Engineer: The target is the probable GTP-binding protein EngB from Clostridia: MIIKNAEYVTSIVSKKLFEADAPEIAIAGRSNVGKSSFINMLTNRKKLARSSSEPGRTRMLNYFSVNGGELYLVDLPGYGYAKVTDKEKNAWKGLIEFYLQESKNLKFVFLIVDVRHEPSDLDLQLASYLNYYDIPFVLVATKADKLSKAAAQNALRVVAKGFNVASNEVLLVSSLTGTGRDRVLAAISDRI

The starting minibinder is: MSKKEVKAYRKVFDILEKSGDPNSAEVGKELKKLSDKDLSKVVEGTFSLPGHDGISSSPSPAVKKAFRLFTVYLARRKFYKEFKKLLKAQ

Structure prediction before any mutation:
Amino acid sequence: MIIKNAEYVTSIVSKKLFEADAPEIAIAGRSNVGKSSFINMLTNRKKLARSSSEPGRTRMLNYFSVNGGELYLVDLPGYGYAKVTDKEKNAWKGLIEFYLQESKNLKFVFLIVDVRHEPSDLDLQLASYLNYYDIPFVLVATKADKLSKAAAQNALRVVAKGFNVASNEVLLVSSLTGTGRDRVLAAISDRI
Amino acid sequence: MSKKEVKAYRKVFDILEKSGDPNSAEVGKELKKLSDKDLSKVVEGTFSLPGHDGISSSPSPAVKKAFRLFTVYLARRKFYKEFKKLLKAQ
Repeated sequence: MIIKNAEYVTSIVSKKLFEADAPEIAIAGRSNVGKSSFINMLTNRKKLARSSSEPGRTRMLNYFSVNGGELYLVDLPGYGYAKVTDKEKNAWKGLIEFYLQESKNLKFVFLIVDVRHEPSDLDLQLASYLNYYDIPFVLVATKADKLSKAAAQNALRVVAKGFNVASNEVLLVSSLTGTGRDRVLAAISDRI
Repeated sequence: MSKKEVKAYRKVFDILEKSGDPNSAEVGKELKKLSDKDLSKVVEGTFSLPGHDGISSSPSPAVKKAFRLFTVYLARRKFYKEFKKLLKAQ
């Protein structure tokens, strides 16, 4: 598939659904894993999705249209950030659970992990949650540019082992260099 | 979890322990060892969204090991579908 353009559309902060009759692909991962850089690399944009130094800014669903609405990327709030109130946690959890369980247009989730680390317990918990609700997902291991080619392949095997999957089931990506972008685009084409 | 739900899970873990698959057998063996309270923590944590209320930060080594084994097992869709089918049959 070819991404000709991408644009921010809206942010959703309450239990409601974006109602366009088009496929949606959610993007999930721990806070600061590089989700914004991944979106920008995928869409060939420099500042479409923004990393926030203010974690509260990412507690919403951010919708980006691709090719004038042929599909939507849905940037989910990152998990695992320590400094939030219990009220904020419950509202955040309710928003994400509502989207994942009720969206009719959700096709699959990109679960983003940092290739340099074993999958965290939070990453594994999300994978189990997605399986429990029969939501397909694709593993993406980012930040491959931080390692040599040999080290990146070895790290990929460690990530795959942590999820109990084959190494070829995990997409190795560098948002800095664009490595793996064509495989991500192919994964989208195969599942839409 | 209710006592009825715990009993259902324990029956499934007995079946998995006797399975010919090493991953299923290990999960069955290790999850059976937990107290009812600790088993409830592992199950509830596994099926919740990741967050600040997860099981990952405070549990005993035994609960932590069991949580990791169970979530790794269920993260693979093949094993999750088998587990769900067995649990439903109880």

Analyst: All the structures and outcomes here come from prediction, and none has been measured.

Engineer: What happens with Tyr80Phe in the binder's fifth helix?

Analyst: Tyr80 rests against the target's Asn131 and Tyr132 and hydrogen-bonds to the latter's backbone. The candidate scores level with the start. Phenylalanine keeps the packing without the hydrogen bond, so the hydroxyl seems dispensable.

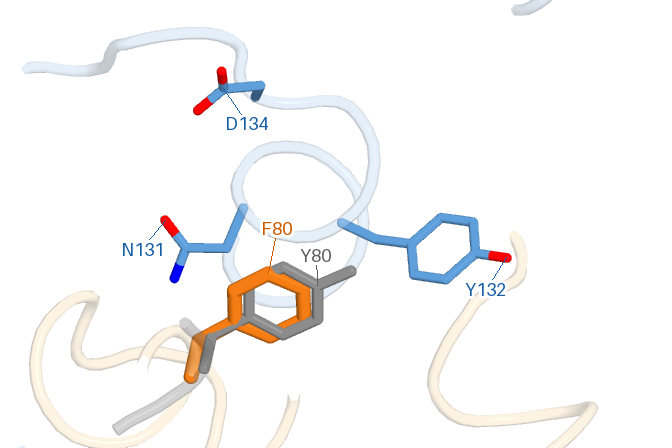
Tyr80Phe, with the old side chain gray, the new one orange, and target residues Asn131, Tyr132 and Asp134 blue. The close-ups each come from a single predicted structure, whose polar contacts are dashed; some don't hold up in repeat predictions, and the text doesn't count them.

Engineer: And Leu49Lys, in the loop after the third helix?

Analyst: Leu49 lies among the target's Lys93, Ile96, Glu97 and Tyr129, with a backbone hydrogen bond to Gln125. The predicted loss is large. No reliable pose emerges, so I can only infer that this partly nonpolar site resists a positive charge.

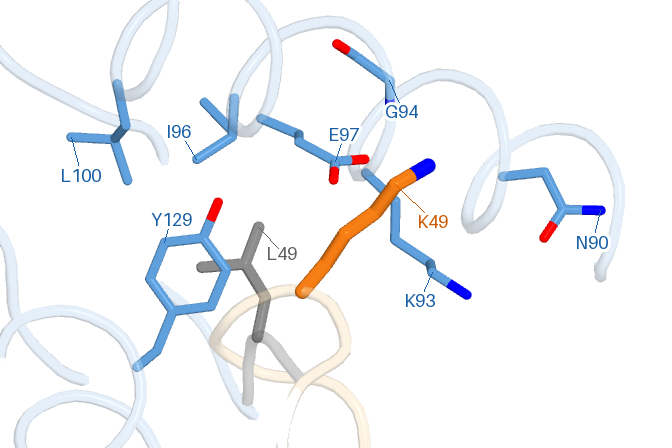
Leu49Lys, with target residues including Lys93, Ile96, Glu97 and Tyr129.

Engineer: What about Tyr80Met, back beside the target's Asn131 and Tyr132?

Analyst: That is a predicted gain, and it becomes the working design. Methionine keeps both neighbors and reaches the target's Ser128, while binder Lys84 adds a hydrogen bond to the Tyr132 backbone. A flexible nonpolar chain may fit this surface better than a ring.

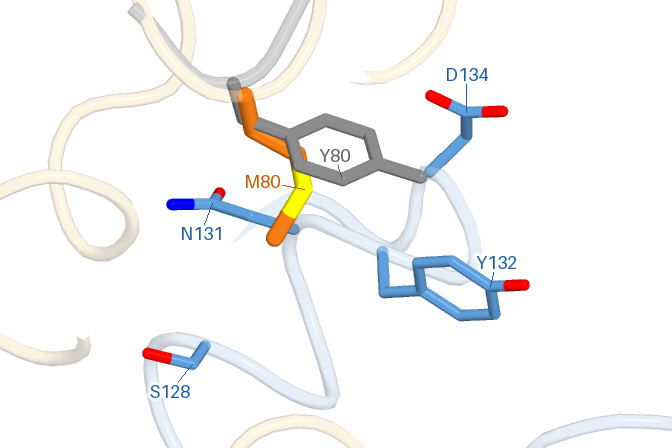
Tyr80Met beside target residues Ser128, Asn131, Tyr132 and Asp134.

Engineer: How does Met80Asn compare, replacing the side chain that spans the target's Ser128, Asn131 and Tyr132?

Analyst: It scores below the working design, so methionine stays. The shorter, polar asparagine still meets Asn131 and Tyr132 but misses Ser128, which suggests that the extra reach matters.

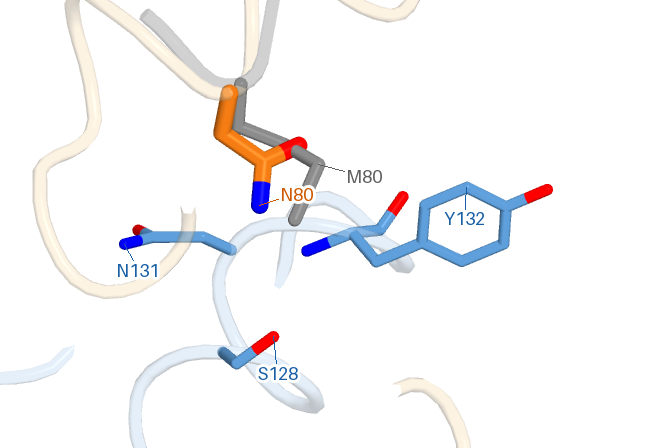
Met80Asn with target residues Ser128, Asn131 and Tyr132.

Engineer: What does Phe47Ser + Lys84Val do?

Analyst: Both original residues lean on the target's Tyr132, and Lys84 also bonds to its backbone and forms a salt bridge with target Asp134. The prediction is essentially unchanged, and the pair is not kept. Ser47 still touches Tyr132, while Val84 has no lasting contact. Binder Arg77 picks up a salt bridge to Asp134, which may compensate.

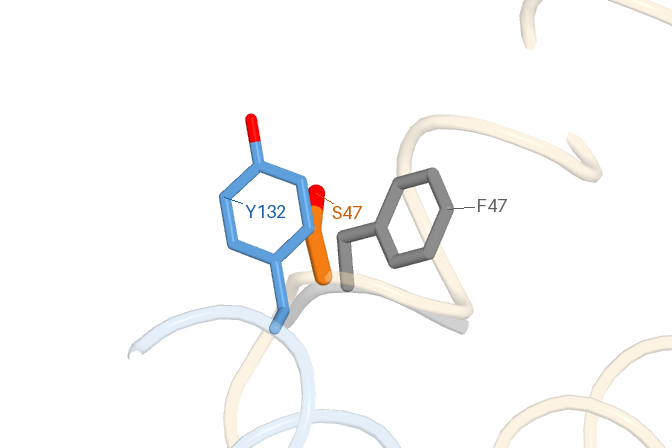
Phe47Ser next to target residue Tyr132.

Engineer: And Ser48Thr, in the loop?

Analyst: Ser48 hydrogen-bonds through its backbone to the target's Gln125. This candidate ties with the working design, which stays as it is. Threonine makes the same bond, as is reasonable for a main-chain interaction.

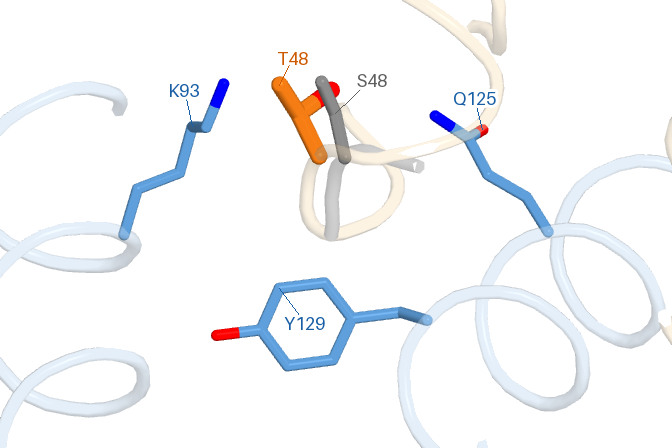
Ser48Thr with target residues Lys93, Gln125 and Tyr129.

Engineer: How does Leu49Arg + Ala75Ile fare?

Analyst: Leu49 here contacts the target's Trp92, Lys93, Ile96, Glu97 and Tyr129, and Ala75, in the fourth helix, bonds through its backbone to target Asn131. The pair brings a predicted loss. Arg49 forms a salt bridge with Glu97 but sheds most of leucine's packing, and binder Pro50 shifts off the target's Tyr79, Leu122 and Leu126. Ile75 adds contacts with target Leu124, Ala127, Ser128 and Phe163. The disturbed loop is a plausible cause, though either mutation could contribute.

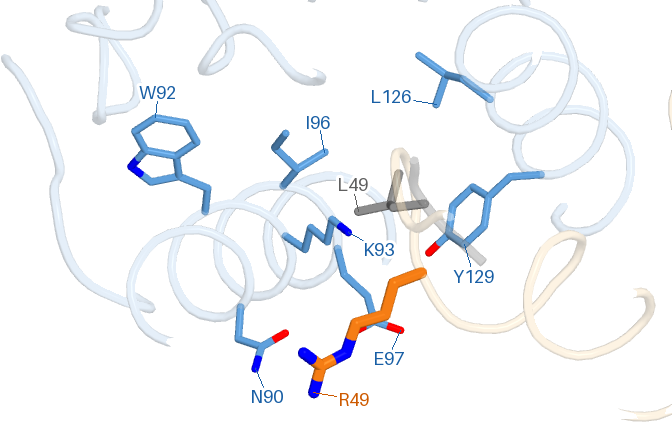
Leu49Arg among target residues including Trp92, Lys93, Ile96, Glu97 and Tyr129.

Engineer: What about Thr46Asn + Leu74Ile?

Analyst: Thr46, in the third helix, only grazes the target's Gln125, Ser128 and Tyr129, while the Leu74 backbone bonds to target Asn131. The candidate falls below the working design. Asn46 makes a backbone bond to Ser128, and Ile74 rests on Ser128 without the Asn131 bond. Losing that bond may matter, and branched isoleucine suits helices less well than leucine, but the mutations' effects cannot be separated.

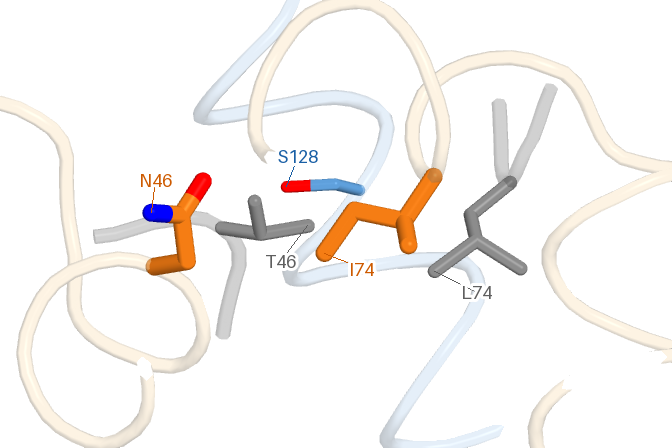
Thr46Asn + Leu74Ile with target residue Ser128.

Engineer: And Leu49Pro, at the site around the target's Ile96 and Tyr129?

Analyst: There is no appreciable predicted change, and leucine stays. Proline holds on to the target's Lys93, Glu97 and Tyr129, though it loses Trp92, Ile96 and the backbone bond to Gln125. A compact nonpolar residue is apparently enough.

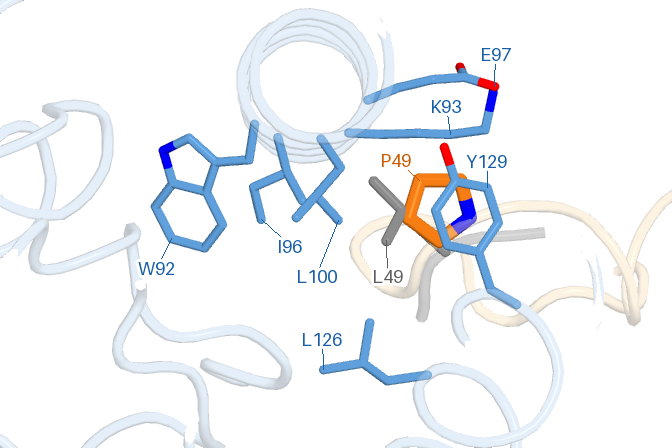
Leu49Pro with target residues including Lys93, Ile96, Glu97 and Tyr129.

Engineer: What comes of Thr46Phe + Arg77Gln?

Analyst: Both positions make only glancing contact, Thr46 around the target's Ser128 and Arg77, in the fifth helix, with target Asn131 and Pro136. The candidate scores far below the working design. Phe46 settles against Ser128 and Gln77 against Asn131, and these contacts do not explain the loss.

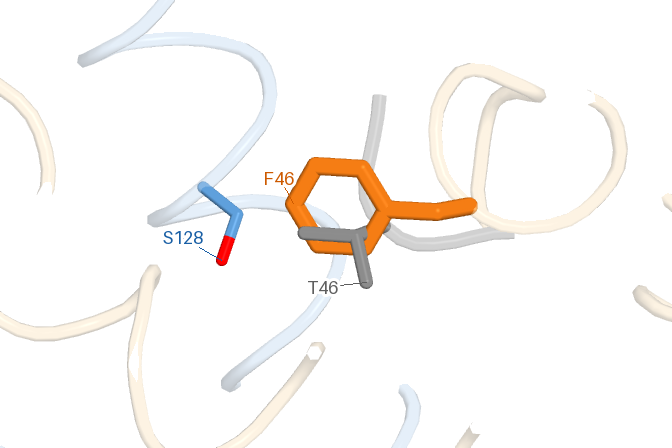
Thr46Phe beside target residue Ser128.

Engineer: What about Arg76Asn, in the loop between the fourth and fifth helices?

Analyst: Arg76 hydrogen-bonds to the backbone of the target's Asn164. The mutation gives a predicted gain and joins Met80 in the working design. Asn76 keeps the bond and also nestles against Asn164, so a short neutral amide may fit more closely than a long, mobile arginine.

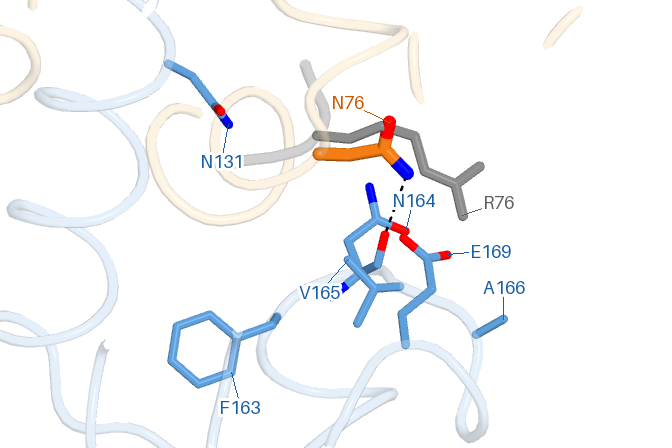
Arg76Asn with target residues including Phe163, Asn164 and Val165.

Engineer: How does Arg77Lys + Lys84His compare?

Analyst: Arg77 now rests on the target's Asn131, while Lys84 bonds to the backbone of target Tyr132 and pairs with Asp134. The result is a predicted loss. His84 merely touches Tyr132, Lys77 takes over the salt bridge, and binder Pro50 and His52 lose some contacts. Since the candidate with Val84 tolerates losing the lysine, its missing bonds are an incomplete explanation.

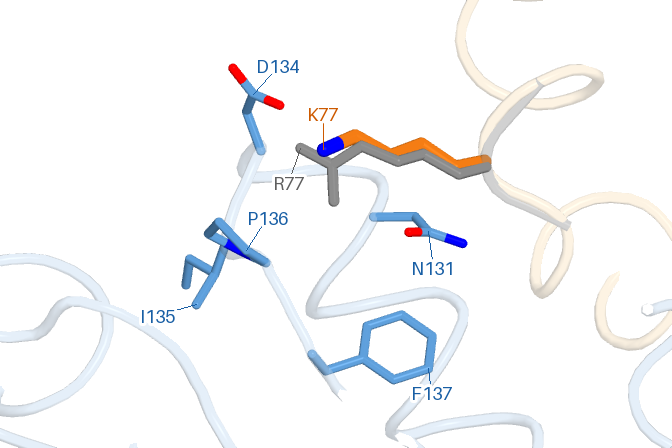
Arg77Lys with target residues including Asn131, Asp134 and Pro136.

Engineer: And His52Ser + Val72Gln?

Analyst: His52, in the loop, touches the target's Tyr79, Gly80, Val84 and Lys89 and bonds to the backbone at Gly80 and Tyr81. Val72, in the fourth helix, meets target Leu124. The predicted gain is large, and both mutations enter the working design.

Ser52 only brushes the target's Lys93 and Gln125, and binder Asp53 loses a salt bridge to Lys89. Meanwhile, Gln72 lies against target Gly162 and bonds to its backbone, binder Tyr73 gains a backbone bond to target Asn164, and binder Thr71 meets Gln125. The fourth helix may be better anchored, or the smaller loop residue may let the binder settle. Neither mutation can take the credit alone.

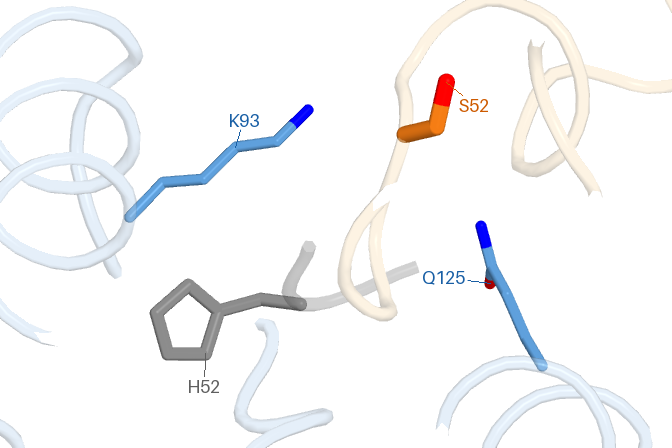
His52Ser, with the old binder laid onto the new pose, near target residues Lys93 and Gln125.

Engineer: What does Phe67His + Ala75Tyr do in that fourth helix?

Analyst: Phe67 covers the target's Asp121 and Gln125, while Ala75 touches target Phe163 and bonds to Asn131. This pair lands far below the working design. His67 loses Gln125, Tyr75 reaches the target's Ala127, Phe137 and Val165, and binder Thr71 loses its hold on target Leu124, Gln125 and Ser128. The bulky tyrosine may lever the helix away, although the more polar residue at 67 could also be responsible.

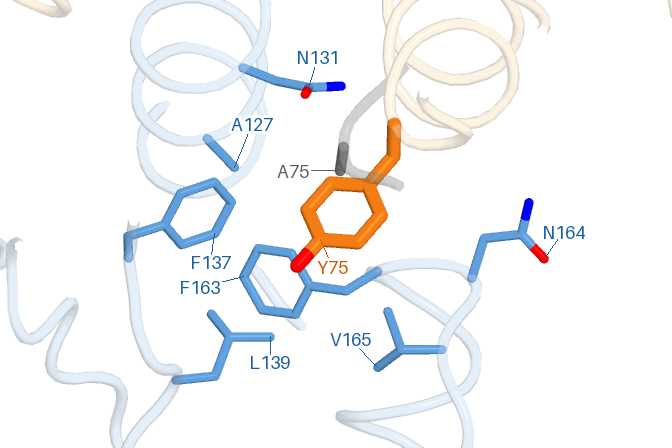
Ala75Tyr among target residues including Ala127, Phe137, Phe163 and Val165.

Engineer: How about Leu49Ile, where leucine meets the target's Lys93, Ile96, Glu97 and Tyr129?

Analyst: It scores on a par with the working design and is not carried forward. Isoleucine keeps those neighbors and adds target Trp92, but lacks the backbone bond to Gln125. As with proline, nonpolar character seems more important than exact shape.

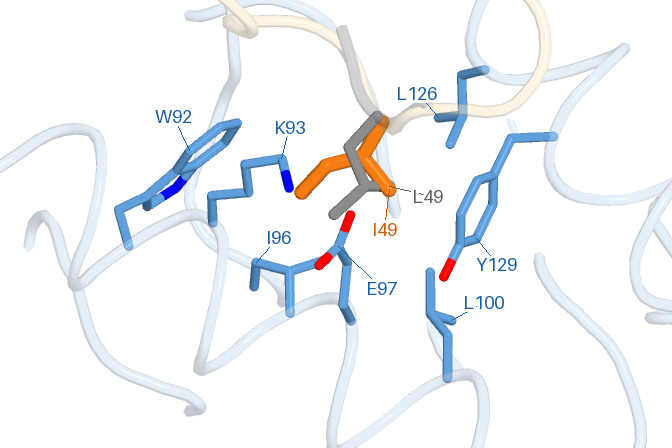
Leu49Ile with target residues including Trp92, Lys93, Ile96, Glu97 and Tyr129.

Engineer: And Phe79Tyr, in the binder's fifth helix?

Analyst: Phe79 sits against the target's Asn164. The prediction holds steady, so phenylalanine remains. Tyrosine makes the same contact, and its hydroxyl appears to add nothing.

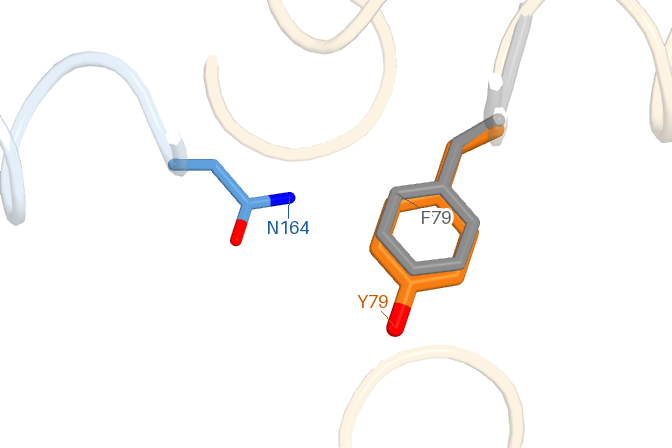
Phe79Tyr beside target residue Asn164.

Engineer: What happens with Thr71Ser?

Analyst: Thr71 touches the target's Leu124 and Gln125 and bonds through its backbone to Ser128. The candidate comes out about even, and threonine stays. Serine gives up only the Gln125 contact, suggesting that the methyl group contributes little.

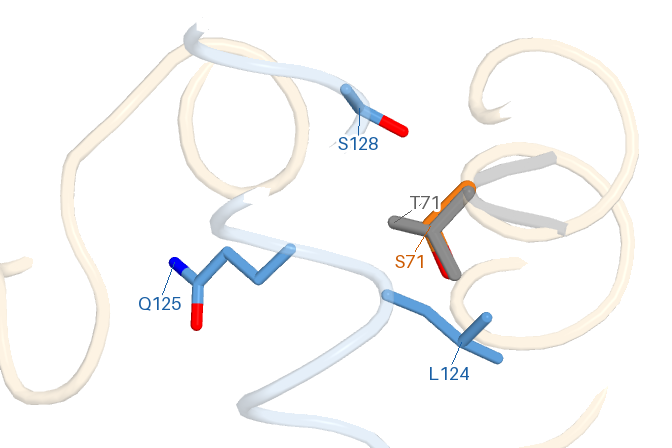
Thr71Ser with target residues Leu124, Gln125 and Ser128.

Engineer: Which design ranks highest overall?

Analyst: The one carrying His52Ser + Val72Gln + Arg76Asn + Tyr80Met, which scores far above the start and has a confidently predicted interface. Its sequence is: MSKKEVKAYRKVFDILEKSGDPNSAEVGKELKKLSDKDLSKVVEGTFSLPGSDGISSSPSPAVKKAFRLFTQYLANRKFMKEFKKLLKAQ

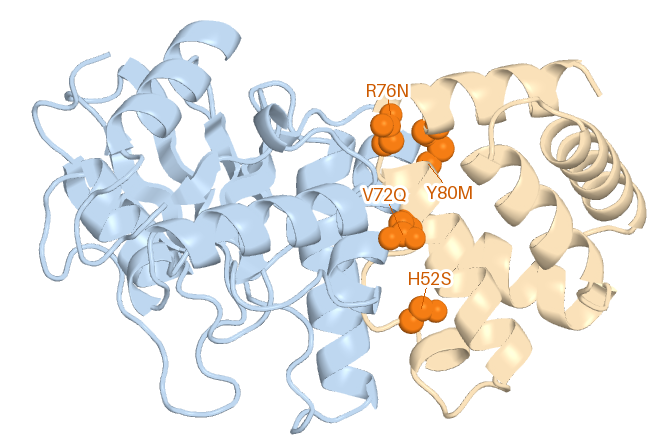
The whole final complex, with the target pale blue, the binder pale orange, and side chains that differ from the start as orange spheres.

Engineer: So what does this target want from a binder?

Analyst: The predictions favor a nonpolar residue at binder position 49, facing the target's Lys93, Ile96, Glu97 and Tyr129. Leucine, isoleucine and proline all serve, and the best design has neighboring Pro50 against target Tyr79, Leu122 and Leu126. At binder position 80, methionine is preferred to the aromatic residues or asparagine, probably because it spans target Ser128, Asn131 and Tyr132.

They also favor neutral amides that reach the target's backbone: Asn76 at Asn164, and Gln72 at Gly162, though the latter's gain is seen only together with Ser52. The binder's fourth helix should stay seated, with Phe67 over target Asp121 and Gln125, Arg68 paired with Asp121, and backbone bonds to target Ser128 and Asn131. Binder positions 48, 71 and 79 accept conservative swaps.

The clearest thing to avoid is a positive charge at 49. The predictions also disfavor the pairs that put a bulky residue at 75, alter Thr46 or replace Arg77, although no single mutation among those is isolated as the cause.